Mutating a nanobody against a VapC family toxin

The target was a type II toxin-antitoxin system VapC family toxin from a Chloroflexia bacterium: MRTLLDTCVISEMKRSDANPLVRAAVAQRGQDNLFVSAISLGEIQIGISLLPAGRRRMELERWFPDVVKGYADHILPIDLDTALIWGNLSARPQFRGRHRLSVDLLIAATALNHGMSVMTRNTKDFADTGVMLIDPWQGID

The starting binder was a nanobody, numbered here sequentially rather than by an antibody scheme: QVQLQESGGGLVQPGGSLRLSCAASGSNARMEDAGWYRQPPGKQREWVATINIYGKTFYADSVKGRFAISRDNAKNTVYLQMNDLKPEDTAVYYCNAGINNRESWGQGTQVTVSS

Here is the predicted structure of the unmutated complex.
Amino acid sequence: MRTLLDTCVISEMKRSDANPLVRAAVAQRGQDNLFVSAISLGEIQIGISLLPAGRRRMELERWFPDVVKGYADHILPIDLDTALIWGNLSARPQFRGRHRLSVDLLIAATALNHGMSVMTRNTKDFADTGVMLIDPWQGID
Amino acid sequence: QVQLQESGGGLVQPGGSLRLSCAASGSNARMEDAGWYRQPPGKQREWVATINIYGKTFYADSVKGRFAISRDNAKNTVYLQMNDLKPEDTAVYYCNAGINNRESWGQGTQVTVSS
């Protein structure tokens, strides 16, 4: 099934010592079935922009353009349909007024719009959205 | 255990049509997002079409305008209408769906378009 990677999975795959279960779960999907939200890339950019000058910031600044280039056509924007789904999700009582979940709900709305699963460690943050969730840290086989 | 069962495959001449069906079986089965994938001879499985829980449809560029995905939620069934078939559409076609929050796959149905 076509799969939207949450920010935490993208970040894990950068690591030389990435969790083998996460590597296996990503590899099992196949490259042509992997997608990322433009919002997840925006979250990574926030993290980089908040870092002081130093080795860690330089490492991420070298890595991030390669991620963007590597996903290419598989970077999904927030279009009108996604925004309307996001609005419907955000109005539900369990989500209303919870600004901390706005990014997660945008990712969920992107997945719902495209009929994709979401691969994430943070499955509780996506609970009650109706998105099919894969936690690759728990093993999927 | 929920199972997906494909049907409607077969041999067809170029320019012909086939309709594939995929039904979910099992108690309390509810089909969520659904789609079709295909594996041409000697190639990797590739995405063909998806229908989301809202009924919105998505197609690979190679099948746009020729294939139509649809669903009947009352029957827990997804369909693929394949028109103007070409030899390059020859493949094993697999149904894929979310069933009760789990990803499920059918066993596949052969479609052969004679050149």

The site combined target helix residues Arg29, Asn33, Asp81, Ile85 and Leu112 to His114 with loop residues Met1, Arg2, Gly115, Gly130 and Met132. The nanobody's CDR1 and CDR2 loops lay around the Leu112 to Gly115 stretch, while its CDR3 loop and framework residues Tyr37 and Trp47 met the target's N-terminus. Every structure and binding outcome here came from computation, not experiment. Each design was compared with the best so far, called the working design.

The first design combined N52T in CDR2 with G98D in CDR3. Asn52 had hydrogen-bonded to the target backbone at Leu112 and Asn113, and Gly98 had grazed the target's Met1 and Met132. When the pair was modeled, the complex was greatly destabilized. No reliable pose emerged, so neither new side chain could be assessed.

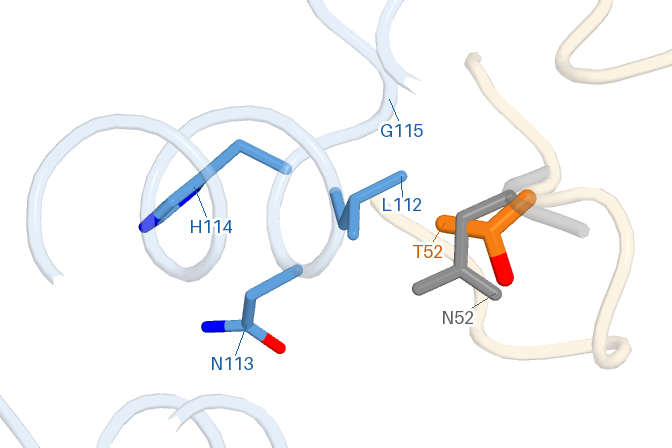
N52T overlaid on the earlier pose near target Leu112 to Gly115, with the old side chain gray, the new one orange and target residues blue. Here and below, any dashes link polar atoms that lie close in one sampled model; the text counts only contacts that most of the models share.

The next design carried G98D alone, replacing that same lightly touching glycine. The model suggested that it left affinity far lower than before, again without a dependable pose. G98D was therefore enough to explain the previous result. One possibility was that it crowded negative charge near the binder's own Glu32 and Asp33.

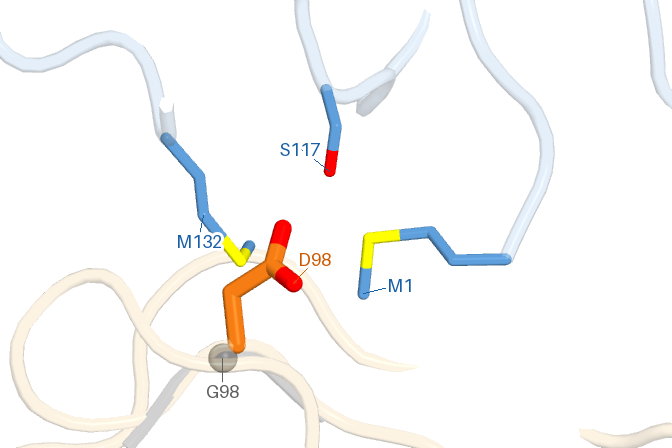
G98D overlaid on the earlier pose near target Met1, Ser117 and Met132.

N52D came next, with A97P and E103D in CDR3. Asn52 had made its backbone hydrogen bonds, and Ala97 had brushed the target's Met1. Glu103 had packed on Met1, hydrogen-bonded to its backbone and formed a salt bridge with the target's Arg29. With these mutations, the predicted association seemed to deteriorate. The nanobody adopted a different pose, with Asp52 against the target's Arg56, Asp103 just reaching its Arg100, and Pro97 making no consistent contact. The original anchors had gone, but no single mutation could be blamed.

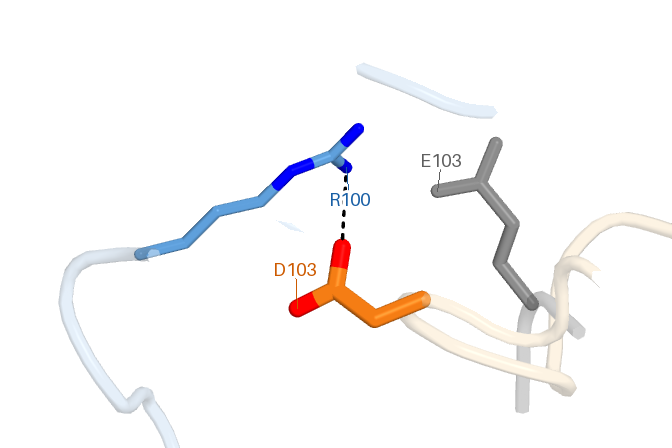
E103D near target Arg100, with the old binder overlaid on the new pose.

N52S alone shortened the side chain that bonded to the target's Leu112 and Asn113. When it was modeled, the complex was destabilized. Ser52 only skimmed Leu112 and Gly115, and a new backbone hydrogen bond between binder Asn101 and target Leu133 did not compensate. Serine probably offered too little reach for the old bonds and too little bulk to pack instead.

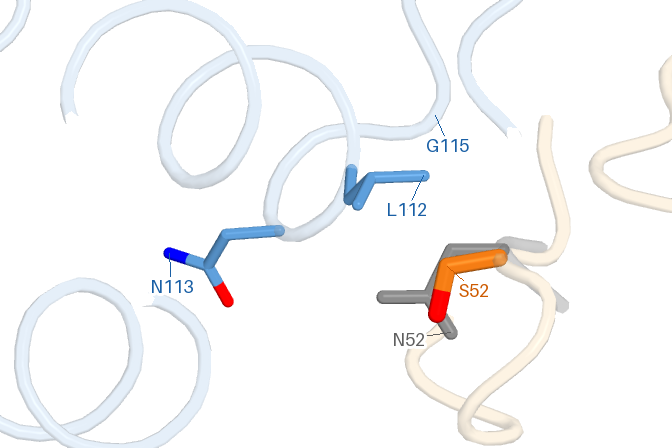
N52S beside target Leu112, Asn113 and Gly115.

Another design paired Y54G in CDR2 with R102P in CDR3. Tyr54 had rested on the target's Ile85 and Leu112, while Arg102 had grazed its Met132. The model suggested much lower affinity than before and gave no trustworthy pose. Removing an aromatic ring from a hydrophobic patch was a plausible cause, although proline could also have distorted CDR3.

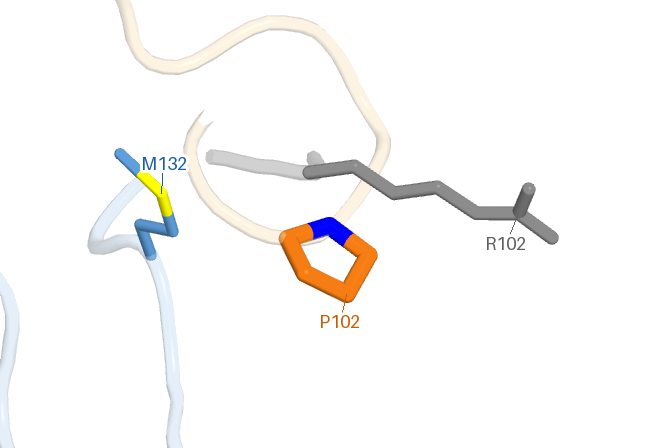
R102P overlaid on the earlier pose near target Met132.

D33A in CDR1 was then combined with N52T. Asp33 had packed on the target's Gly115, and Asn52 had bonded to the backbone just before it. With this pair, the predicted association seemed to improve, and it became the working design. Ala33 still packed on Gly115, while Thr52 traded the hydrogen bonds for packing on the target's His114. Alanine may have avoided the cost of burying a charge, and threonine's methyl group may have supplied bulk that serine lacked. Neither was tested alone.

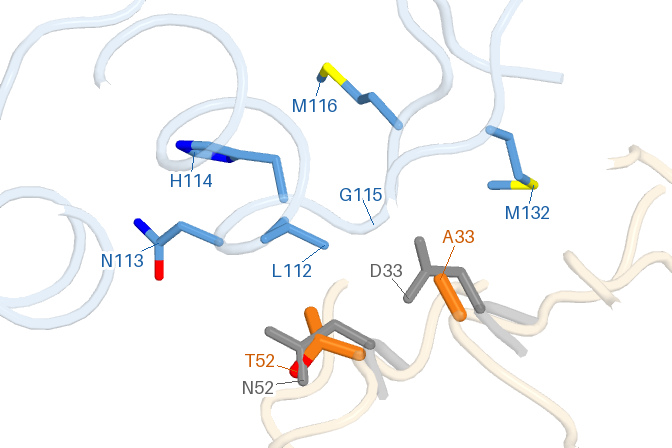
N52T and D33A near target Leu112 to Met116 and Met132.

The following design added E32L in CDR1, G98N and E103S. Glu32 had lightly touched the target's Gly130 and Met132, Gly98 had brushed Met132, and Glu103 had packed on Met1 and paired with Arg29. When these were modeled, the complex was severely destabilized, with no credible pose. Serine could not form the salt bridge, a likely contributor, though the other mutations may also have mattered.

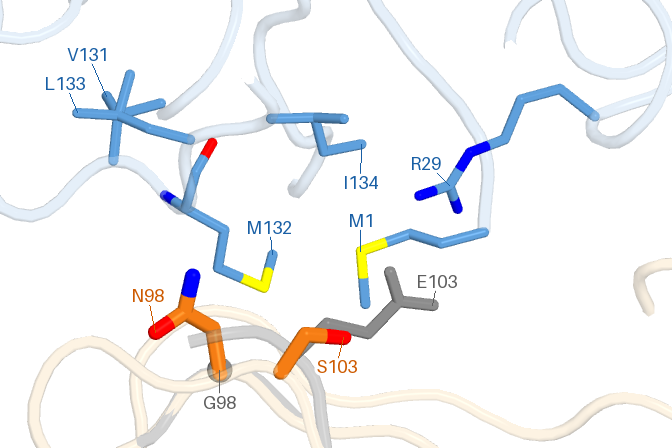
E103S and G98N overlaid on the earlier pose near target Met1, Arg29 and Val131 to Ile134.

E103G alone removed the side chain that met the target's Met1 and Arg29. The model suggested that it left affinity far lower than before. The pose shifted, Gly103 had no lasting contact, and binder Asn96 lost its packing on Met1. Glutamate's length and charge apparently held this end of the interface in place.

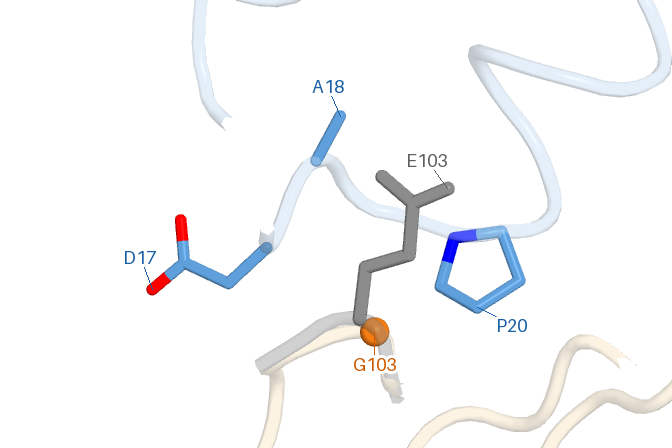
E103G near target Asp17, Ala18 and Pro20, with the old binder overlaid on the new pose.

K56Q in CDR2 was tried with N101M in CDR3. Lys56 had formed a salt bridge with the target's Asp81 and a hydrogen bond with its Asn113, while Asn101 had skimmed Gly130 to Leu133. With both mutations, the predicted association seemed to deteriorate sharply, and no pose could be trusted. Neutral glutamine could not replace lysine's charge, which was the likelier explanation, but the effects were not separated.

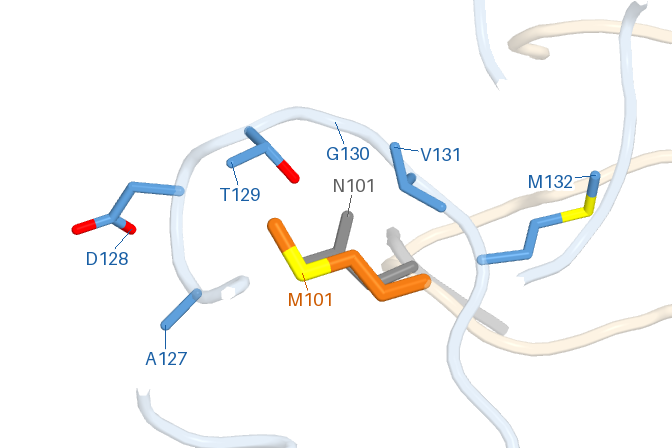
N101M overlaid on the earlier pose near target Ala127 to Met132.

The reversion T52N came with F58T, also in CDR2. Thr52 had packed on the target's His114, and Phe58 on Asn113 and His114. When the two were modeled, the complex was destabilized. Asn52 packed on Asn113 and hydrogen-bonded to it, but Thr58 made no regular contact, and binder Asn96 came away from the target's Met1. The new bond perhaps could not repay the lost packing on His114.

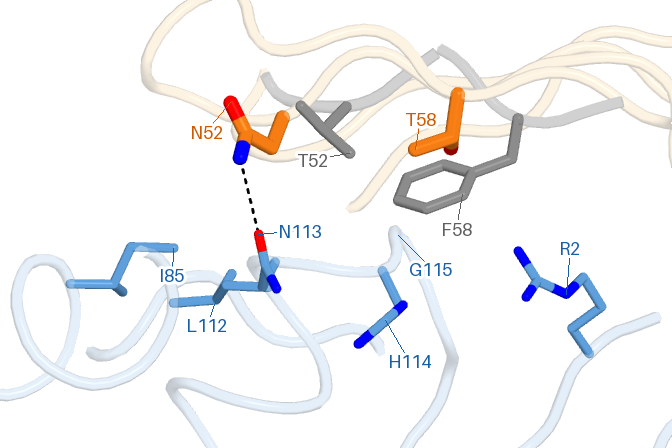
T52N and F58T near target Arg2, Ile85 and Leu112 to Gly115.

R30Y changed a CDR1 arginine that had made no persistent contact with the target. The model suggested that it left affinity higher than before, and it joined D33A and N52T in the working design. Tyr30 made no persistent contact either, so the contacts did not explain the gain.

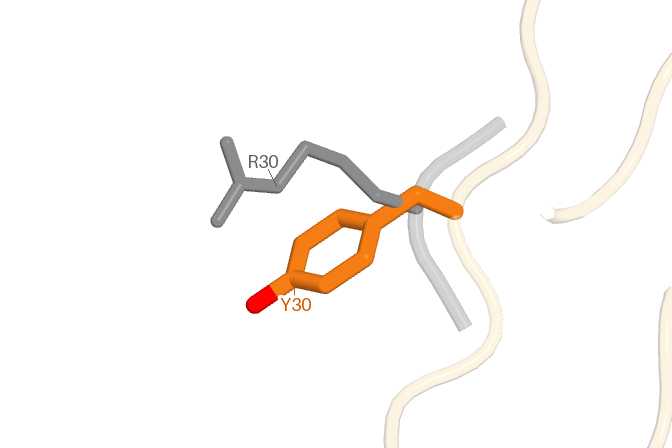
R30Y, with no target residue close enough to draw.

N96Y, A97L and E103M then remodeled CDR3. Asn96 had packed on the target's Met1, Ala97 had grazed Met1 and Met132, and Glu103 had gripped Met1 and Arg29. With these mutations, the predicted association seemed to deteriorate greatly. Tyr96 packed on Met1 and Met103 on both target methionines, while Leu97 made no stable contact. Binder Glu32 gained packing on Gly130, and binder Tyr37 and Asn101 gained hydrogen bonds to the target backbone, but binder Tyr54 left Leu112. The additions probably could not replace Glu103's salt bridge and hydrogen bond.

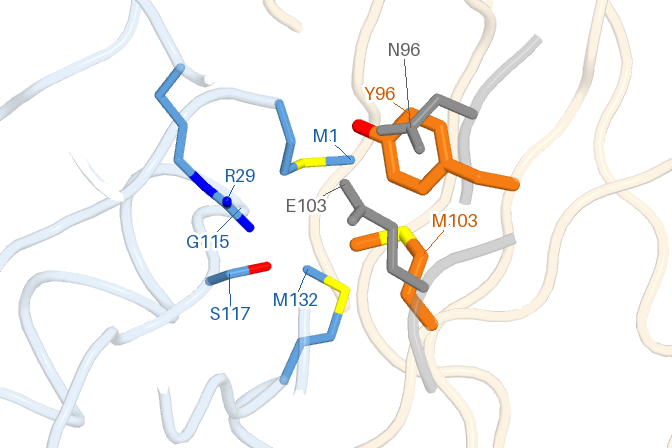
E103M and N96Y near target Met1, Arg29, Gly115, Ser117 and Met132.

G98D was revisited in the updated working design, where Gly98 still brushed the target's Met1 and Met132. When it was modeled, the complex was destabilized, though less than in the starting background. This time a pose held: Asp98 and binder Glu103 packed on Met132, and binder Tyr37 bonded to Met1's backbone. The absence of Asp33 may have softened a charge penalty, while the binder's Glu32 remained nearby.

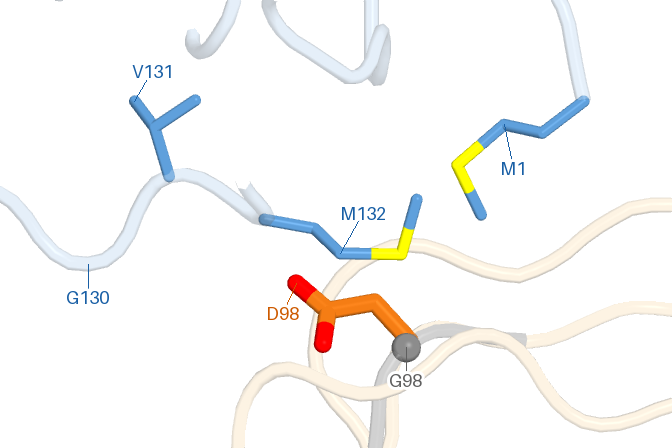
G98D beside target Met1 and Gly130 to Met132.

T50Y enlarged a CDR2 threonine that had packed on the target's Gly115. The model suggested far lower affinity than before and found no convincing pose. Because glycine has no side chain, the binder could approach closely here, probably leaving no room for a ring.

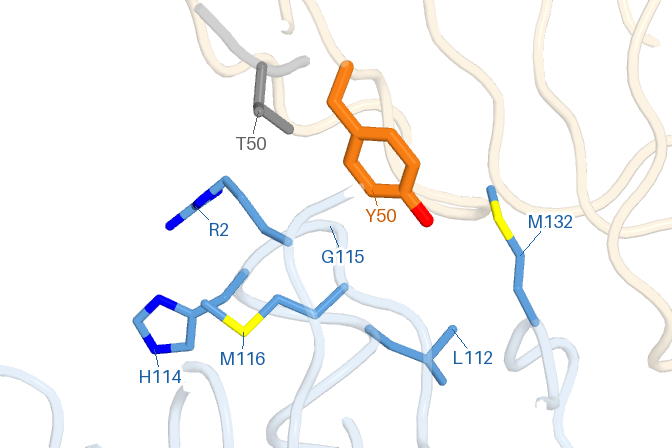
T50Y overlaid on the earlier pose near target Arg2, Leu112, His114 to Met116 and Met132.

T50W placed tryptophan at the same position facing the target's Gly115. With it, the predicted association seemed to deteriorate severely, and the pose was again unreliable. Similar results from two different aromatics pointed to size as the problem.

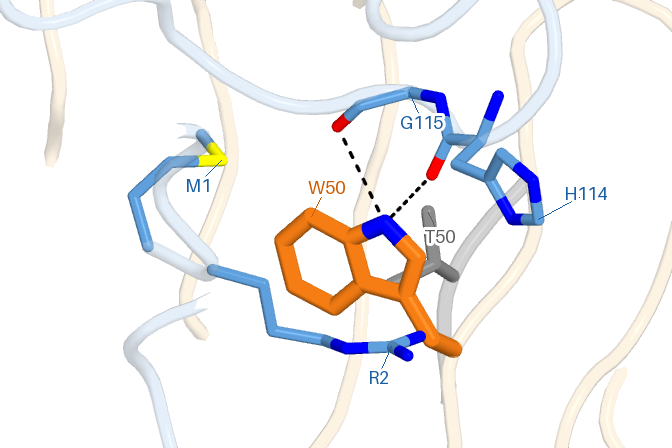
T50W overlaid on the earlier pose near target Met1, Arg2, His114 and Gly115.

E32G, G55D in CDR2 and G98D were then combined. Glu32 had grazed the target's Gly130 and Met132, Gly55 had made no sustained contact, and Gly98 had brushed Met1 and Met132. When they were modeled, the complex was stabilized, and all three entered the working design. Neither Gly32 nor Asp55 held onto the target, but Asp98 packed on Met132, and binder Glu103 moved its packing from Met1 to Met132. Since G98D alone had been unfavorable, one or both companions mattered. Removing Glu32 may have relieved repulsion or crowding around Asp98, but a role for G55D could not be excluded.

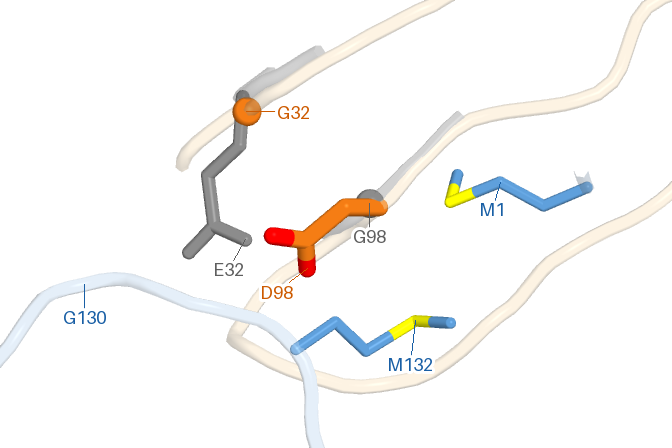
G98D and E32G near target Met1, Gly130 and Met132.

This was the best design overall, carrying R30Y, E32G, D33A, N52T, G55D and G98D. Its interface was confidently modeled, and it was predicted to bind far better than the starting nanobody.

Its sequence was: QVQLQESGGGLVQPGGSLRLSCAASGSNAYMGAAGWYRQPPGKQREWVATITIYDKTFYADSVKGRFAISRDNAKNTVYLQMNDLKPEDTAVYYCNADINNRESWGQGTQVTVSS

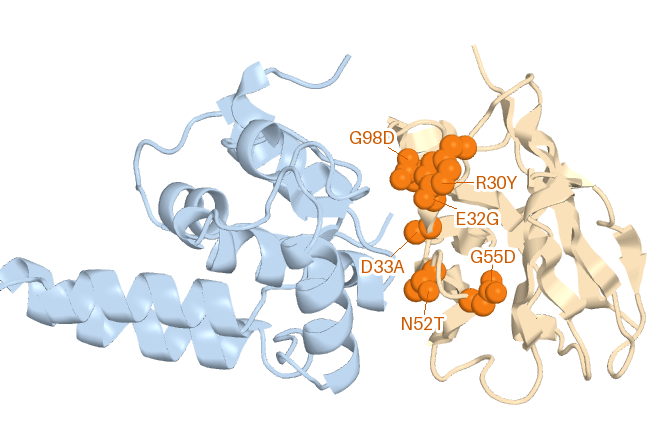
The final complex, with the target pale blue, the binder pale orange and side chains differing from the start as orange spheres.

The predictions favored a binder with a charged anchor on each side of the site. Glu103, paired with the target's Arg29 and bonded to Met1's backbone, had the clearest support. Lys56, paired with the target's Asp81, was changed only alongside another mutation, as were the aromatic Tyr54 on Ile85 and Leu112 and Phe58 on Asn113 and His114. Binder Tyr37, Trp47 and Asn96 covered the target's N-terminus, although the first two were never varied.

Around the target's His114 and Gly115, the predictions favored compact, uncharged side chains: Thr50, and Ala33 together with Thr52. Against its Met132, they favored Asp98 only in company with Gly32 and Asp55. They argued against large rings at binder position 50, serine at 52, giving up the anchoring charges or aromatic packing, and, more tentatively, clustering acids at positions 32, 33 and 98.